User: The target is a possible arsenate reductase from bacteria, perhaps one domain of it: MIQIFGTAKCKATRAAQRFFADRGIKVQLVELREKGLSKGELASVARAVGGVRALYDAESARVKERGLQHLGPSDARIAELLVDDPLLLRTPIVRDGTRACVGAAEATWKAFADAAKGG
The starting design is a 91-residue minibinder: MNEKVKKILEKLEEFFKLAKKEKGDRKKIYKVAKKMFGDELEKLSIKELKELLKELKIVWHTKEIQKSAAKQHHLEIFVAYVSKVLKEKMQ

A model of the two together, with the target as the first chain:
């Protein structure tokens, strides 16, 4: 099952949803305003994308709202923050088992879609 | 270091003790920060608030803070408050 983590207001999240819907592939949408990633899920996604910092949206309104730009938190603290406050996440995150990507990544979405169909 | 900024920094341990009583509740810890530091922060200039934020970043990277998830949480909340006061002054 392909999962998409994001918010309804995120243009790229909506683009990911449309991408898989146009190809007849069912996805589970996880709305980050309601639910986040578990510690295990975050660790798995972080491994797939090359580290937890890739999932941290340092320029987001949420980071600025919390003043986090003034601290420069470590990767270990970022991992804790992302579990506690999913709105700090860069979106969308598209996950398929142990594979994942973050952001607008249509080529990677295509690879996930092809695998889901050809399987 | 500015004497007003130094006095605020000297009160951080008292803040951590009071904040711990709120058991991680972000809203309650923020209220503790506002009650304890609000008058002092309002008297700081923009330059002094920026200096305070620089000093808080230094405190953040100390072993004491980095070893304690609770102190990290409390300091993050205090920084959020200082950042808000600074933003309001710059309007």
């Amino acid at each position: 099952m392909i999962q998409i983590f994001g918010t309804a207001k995120c243009k790229a999240t909506r683009a990911a949803q449309r991408f898989f819907a146009d190809r007849g592939i069912k996805v589970q949408l996880v709305e980050l305003r309601e639910k986040g990633l578990s510690k295990g899920e975050l660790a798995s996604v972080a491994r797939a994308v090359g580290g937890v910092r890739a999932l941290y949206d340092a320029e987001s309104a949420r980071v600025k709202e919390r003043g986090l730009q003034h601290l420069g938190p470590s990767d270990a603290r970022i991992a804790e923050l992302l579990v506690d406050d999913p709105l700090l996440l860069r979106t969308p995150i598209v996950r398929d088992g142990t594979r994942a990507c973050v952001g607008a990544a249509e080529a990677t979405w295509k690879a996930f879609a092809d695998a889901a169909k050809g399987g | 270091m500015n004497e007003k900024v130094k006095k605020i920094l000297e009160k951080l341990e008292e803040f951590f003790k009071l904040a711990k009583k709120e058991k991680g509740d972000r809203k309650k810890i923020y209220k503790v920060a506002k009650k304890m530091f609000g008058d002092e922060l309002e008297k700081l200039s923009i330059k002094e608030l920026k200096e305070l934020l620089k000093e808080l970043k230094i405190v953040w990277h100390t072993k004491e803070i980095q070893k304690s998830a609770a102190k990290q949480h409390h300091l993050e909340i205090f920084v959020a408050y200082v950042s808000k006061v600074l933003k309001e002054k710059m309007q």
How does it sit on the target?

Reply: Binder helices 3 and 5 meet a short stretch of target helices and loop. From helix 3, L53 rests on target H70, K57 on target L71, and W60 on target L71, P73 and R77. From helix 5, E76 lies against target L68 and L71 and forms a salt bridge with target R77. Binder V79 covers target G67 and L71, A80 meets target R66, and S83 hydrogen-bonds to target H70. In helix 2, binder R26 sits near the like charge of target R66.

All structures here, and all gains or losses in binding, are computed rather than measured.

User: Assess whether E to F at position 76 damages binding.

Reply: It does; predicted binding suffers greatly. This helix 5 glutamate lies on target L68 and L71 while pairing with target R77. With phenylalanine, no reliable bound arrangement emerges, perhaps because a rigid, uncharged ring fits poorly beside arginine. The starting design remains the baseline.

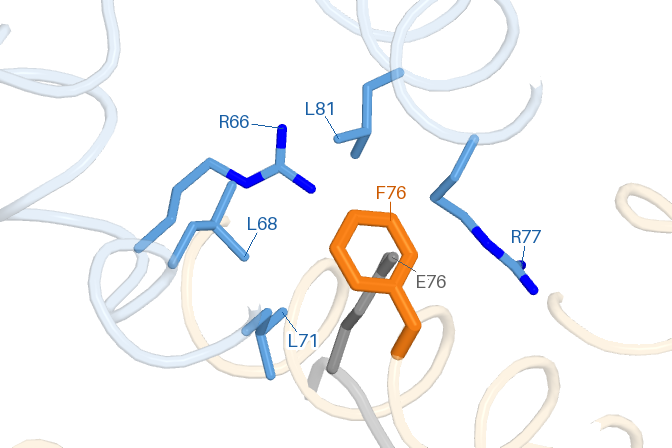
E to F at binder position 76, with the old side chain gray, the new one orange, and target R66, L68, L71, R77 and L81 blue. These views use one predicted model apiece and draw its polar contacts as dashes; the text goes by what most predictions agree on, which may be fewer bonds.

User: Suppose Q to Y at position 72 were present. Would this become a poorer binder?

Reply: No, a better one by prediction. The helix 5 glutamine only grazes target R77 and E80, whereas tyrosine lies against R77, plausibly a good match of ring and arginine. Binder Q66 gains hydrogen bonds to target R77, and binder H61 to the backbone of target G72, although binder E76 loses its bridge to R77. This design becomes the baseline.

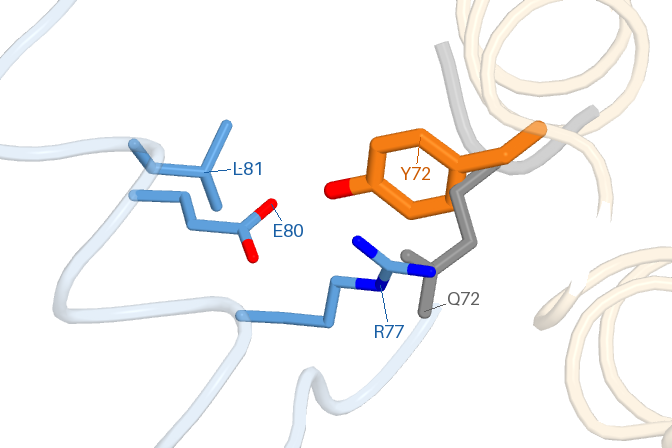
Q to Y at position 72, with target R77, E80 and L81.

User: True or false: L to F at position 53 strengthens binding.

Reply: False; predicted binding gets much weaker. Either side chain reaches target H70 from helix 3, so the contacts don't explain the drop. Leucine stays.

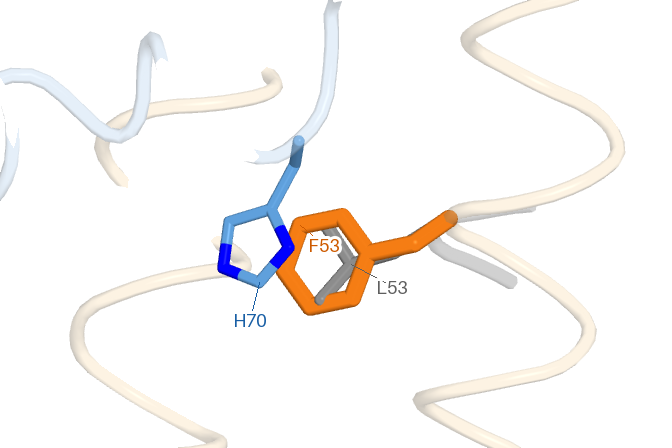
L to F at position 53, with target H70.

User: Assess whether H to F at position 61 damages binding.

Reply: It does; computed binding suffers badly. In the baseline, this helix 3 histidine hydrogen-bonds to the backbone of target L71 and G72. A phenyl ring cannot do that, which may be why the binder has no dependable placement. The swap is dropped.

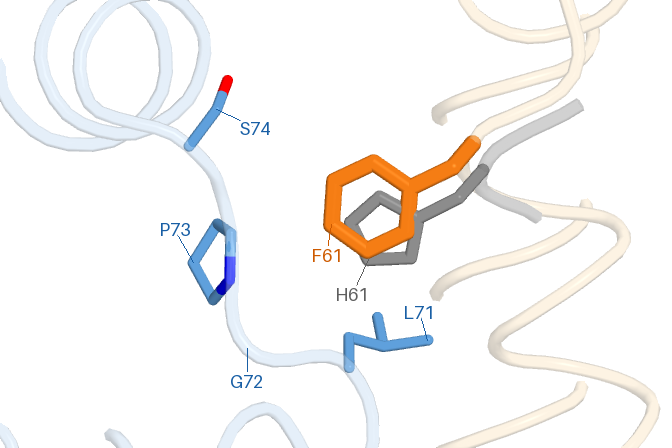
H to F at position 61, with target L71, G72, P73 and S74.

User: Suppose L to M at position 53, Q to N at position 66 and Y to F at position 72 were present. Would the binder be poorer?

Reply: Yes, a far poorer one is predicted, and its position on the target is uncertain. Methionine is more flexible than the leucine on target H70, asparagine shortens the helix 4 side chain that bonds to target R77, and phenylalanine removes the hydroxyl from the ring against R77. No swap can be singled out, and none is kept.

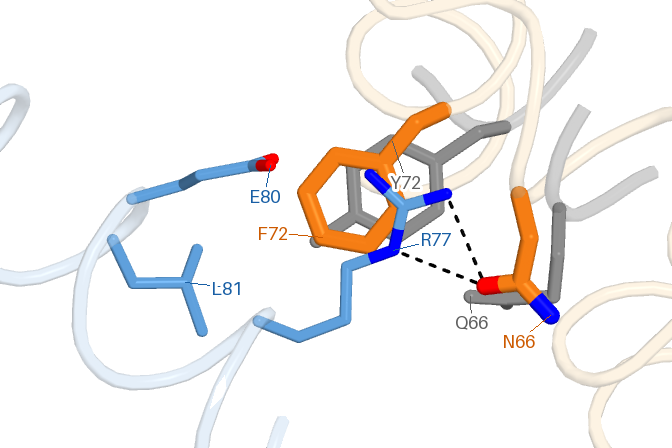
Y to F at position 72 and Q to N at position 66, with target R77, E80 and L81.

User: True or false: H to N at position 61 strengthens binding.

Reply: False; predicted binding is essentially unchanged. Asparagine keeps the hydrogen bond to the backbone of target L71, though not G72. Set beside the phenylalanine result, this suggests that a polar group matters more here than a ring. The baseline keeps histidine.

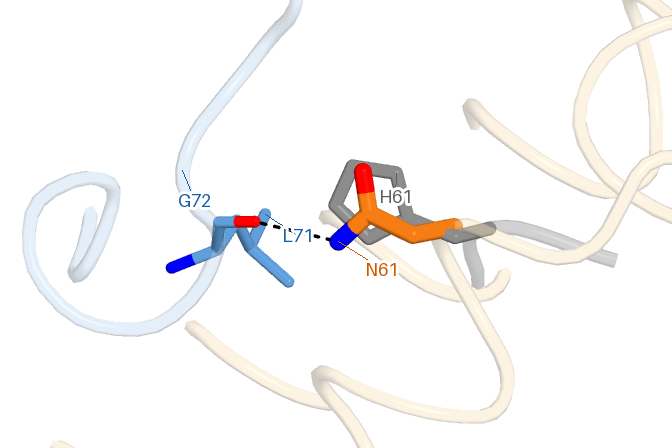
H to N at position 61, with target L71 and G72.

User: Assess whether S to F at position 83 damages binding.

Reply: It does; modelled binding falls sharply, with no trustworthy complex. The helix 5 serine hydrogen-bonds to target H70, and phenylalanine probably adds bulk where a polar partner is needed. Serine stays.

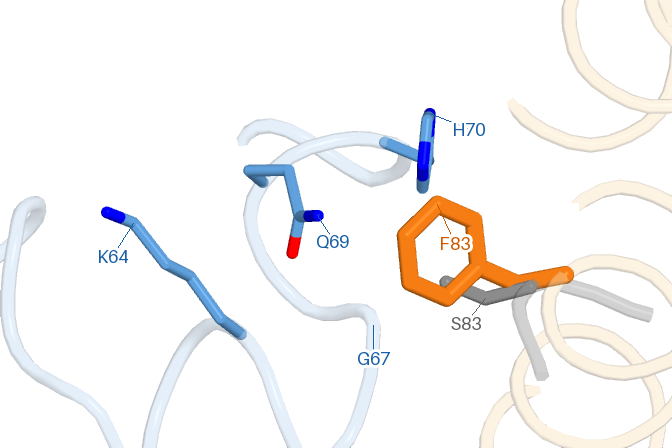
S to F at position 83, with target K64, G67, Q69 and H70.

User: Suppose W to Y at position 60 were present. Would the binder be poorer?

Reply: No, it is predicted to be better. From helix 3, tryptophan spans target L71, P73 and R77, while tyrosine settles on L71. Target R77 changes partners, releasing binder Q66, hydrogen-bonding to binder H73 and regaining its salt bridge with binder E76, which gives up a bridge to target R66. The smaller ring may leave room for this rearrangement. Y60 joins Y72 in the baseline.

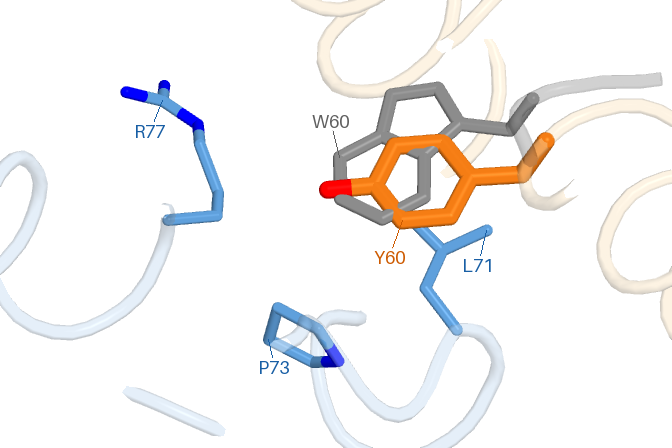
W to Y at position 60, with target L71, P73 and R77.

User: True or false: A to S at position 69, Y to Q at position 72 and S to H at position 83 together strengthen binding.

Reply: True, predicted binding improves. All three lie in helix 5. Binder S69 hydrogen-bonds to target E80, where alanine has no lasting contact. The restored Q72 still lies against target R77 but lacks the bond that tyrosine makes to E80 in the baseline. Binder H83 keeps the hydrogen bond to target H70, nestles against target G67 and H70, and bonds to the backbone of target K64.

Elsewhere, binder E76 gains contact with target L68 and binder V79 with target H70, while binder H73 loses its bond to target R77. The credit belongs to the combination, which becomes the baseline.

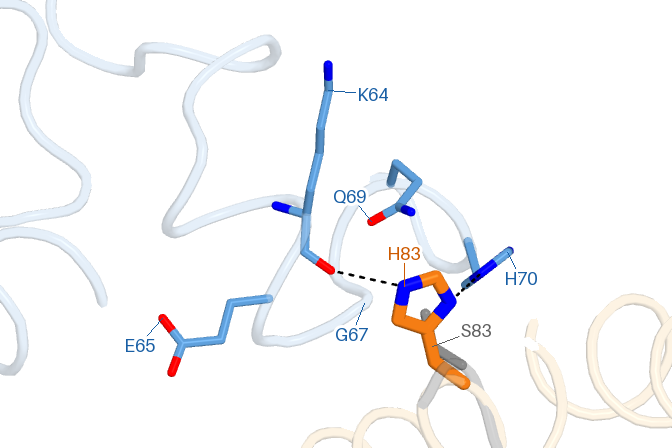
S to H at position 83, with target K64, E65, G67, Q69 and H70.

User: Assess whether H to N at position 73 damages binding.

Reply: It doesn't; computed binding is stable. This helix 5 histidine now only brushes target R77, as does asparagine, so little seems to be at stake. The baseline stands.

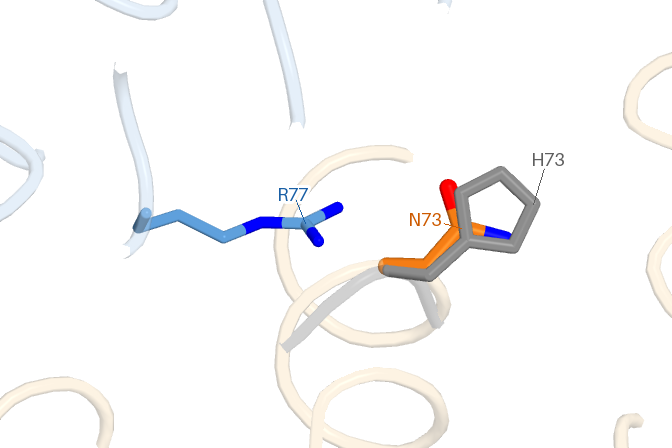
H to N at position 73, with target R77.

User: Suppose L to F at position 56 were present. Would the binder be poorer?

Reply: No, it is expected to be about as good as before. Both side chains in helix 3 scarcely reach target L71, so the larger ring apparently adds no useful surface. Leucine stays.

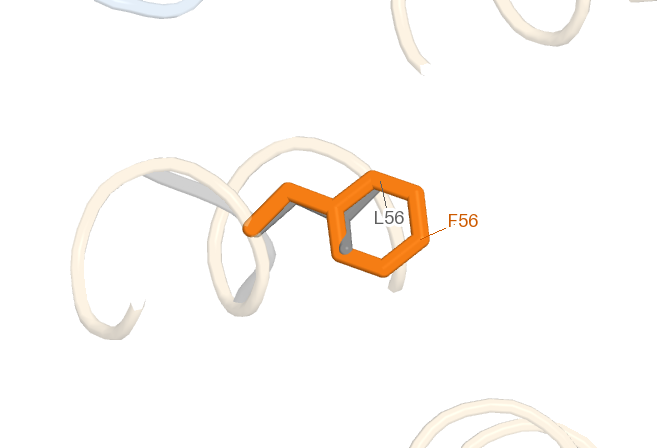
L to F at position 56, with no target residue close enough to be drawn.

User: True or false: V to K at position 79 strengthens binding.

Reply: False; predicted binding gets far weaker. From helix 5, valine touches target H70 and L71, but lysine keeps only L71. Helix 3 loses contacts too: binder L53 with target H70, K57 with target L71, and Y60 with target P73. Binder R26 comes against target R66 and near target R62, all positively charged. A long, charged side chain probably unsettles this largely nonpolar patch. Valine stays.

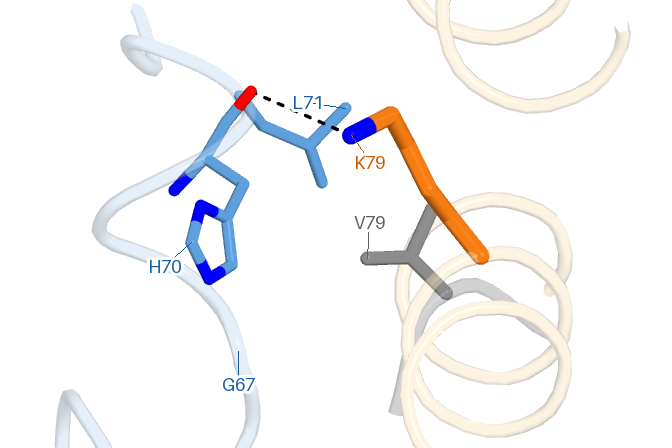
V to K at position 79, with target G67, H70 and L71.

User: Assess whether Y to Q at position 60 damages binding.

Reply: It does; modelled binding suffers heavily. In this baseline tyrosine covers target L71 and P73. Glutamine reaches only L71, and neighbouring binder H61 loses its bonds to the backbone of target L71 and G72. A ring may help seat that loop against helix 3. Tyrosine stays.

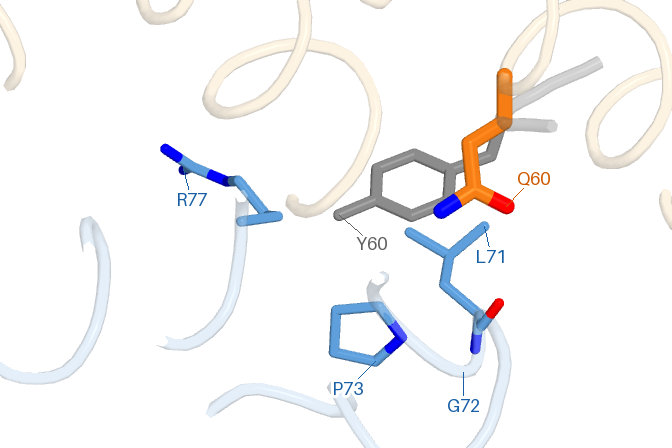
Y to Q at position 60, with target L71, G72, P73 and R77.

User: Suppose I to K at position 58, H to E at position 74 and H to S at position 83 were present. Would the binder be poorer?

Reply: No, about as good by prediction. Positions 58 in helix 3 and 74 in helix 5 make no persistent target contact before or after. Binder S83 keeps the hydrogen bond to target H70 but gives up histidine's other contacts, and binder V79 leaves H70. Binder K87 takes over the bond to the backbone of target K64, which may compensate. None of these swaps is carried forward.

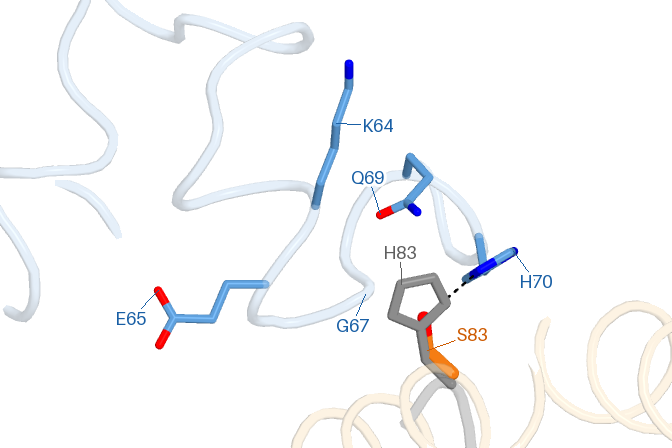
H to S at position 83, with target K64, E65, G67, Q69 and H70.

User: True or false: Q to R at position 66 strengthens binding.

Reply: False; computed binding stays about level. This helix 4 glutamine now merely skims target S74, and arginine does the same, finding no target partner for its charge. Glutamine stays.

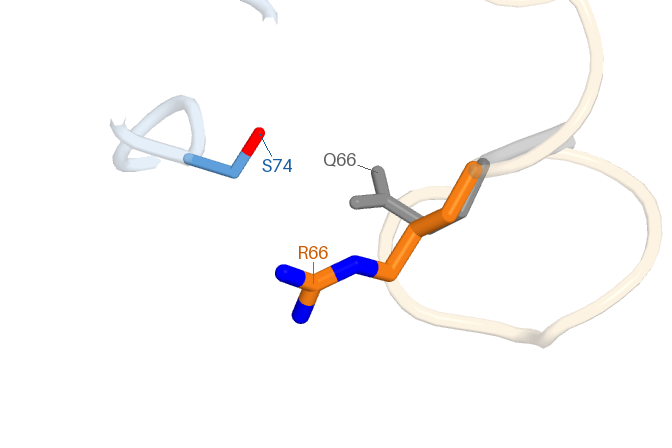
Q to R at position 66, with target S74.

User: Assess whether L to K at position 53, L to I at position 56 and Y to F at position 60 together damage binding.

Reply: They do; predicted binding drops steeply. Locally, these helix 3 swaps change little. Lysine stays on target H70 and adds a hydrogen bond, isoleucine remains at the fringe of target L71, and phenylalanine still covers target L71 and P73.

The losses appear in helix 5, where binder H83 parts from target K64 and G67, and binder A80 from target R66, which now meets binder R26. The new charge or missing hydroxyl may shift the binder, but the cause isn't isolated. The baseline stands.

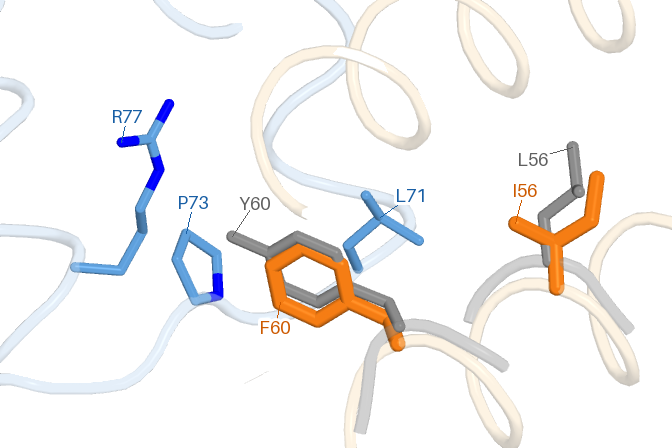
Y to F at position 60 and L to I at position 56, with target L71, P73 and R77.

User: Which design is best overall?

Reply: The current baseline: MNEKVKKILEKLEEFFKLAKKEKGDRKKIYKVAKKMFGDELEKLSIKELKELLKELKIVYHTKEIQKSSAKQHHLEIFVAYVHKVLKEKMQ

It differs from the start by W to Y at position 60, A to S at position 69 and S to H at position 83. It is predicted to bind far better, and its interface is modelled with confidence.

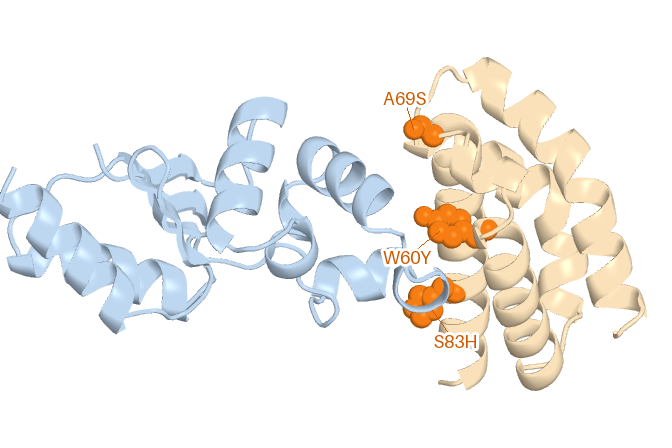
The whole final complex, with the target pale blue, the binder pale orange and side chains that differ from the start as orange spheres.

User: What does this target want from a binder?

Reply: The predictions favor a snug, mostly nonpolar cover over target H70, L71 and P73, made by binder L53, V79, the long side chain of K57 and a ring at 60, where tyrosine outperforms tryptophan.

Around it they favor polar partners: histidine or asparagine at 61 for the target's loop backbone, glutamate at 76 beside target R77, and histidine or serine at 83 for target H70. Binder S69 and Q72 meet target E80 and R77, though their benefit is seen only alongside H83. Binder positions 56, 58, 66, 73 and 74 tolerate at least some change.

They disfavor phenylalanine at 53, 61, 76 or 83, lysine at 79, and trading the ring at 60 for glutamine.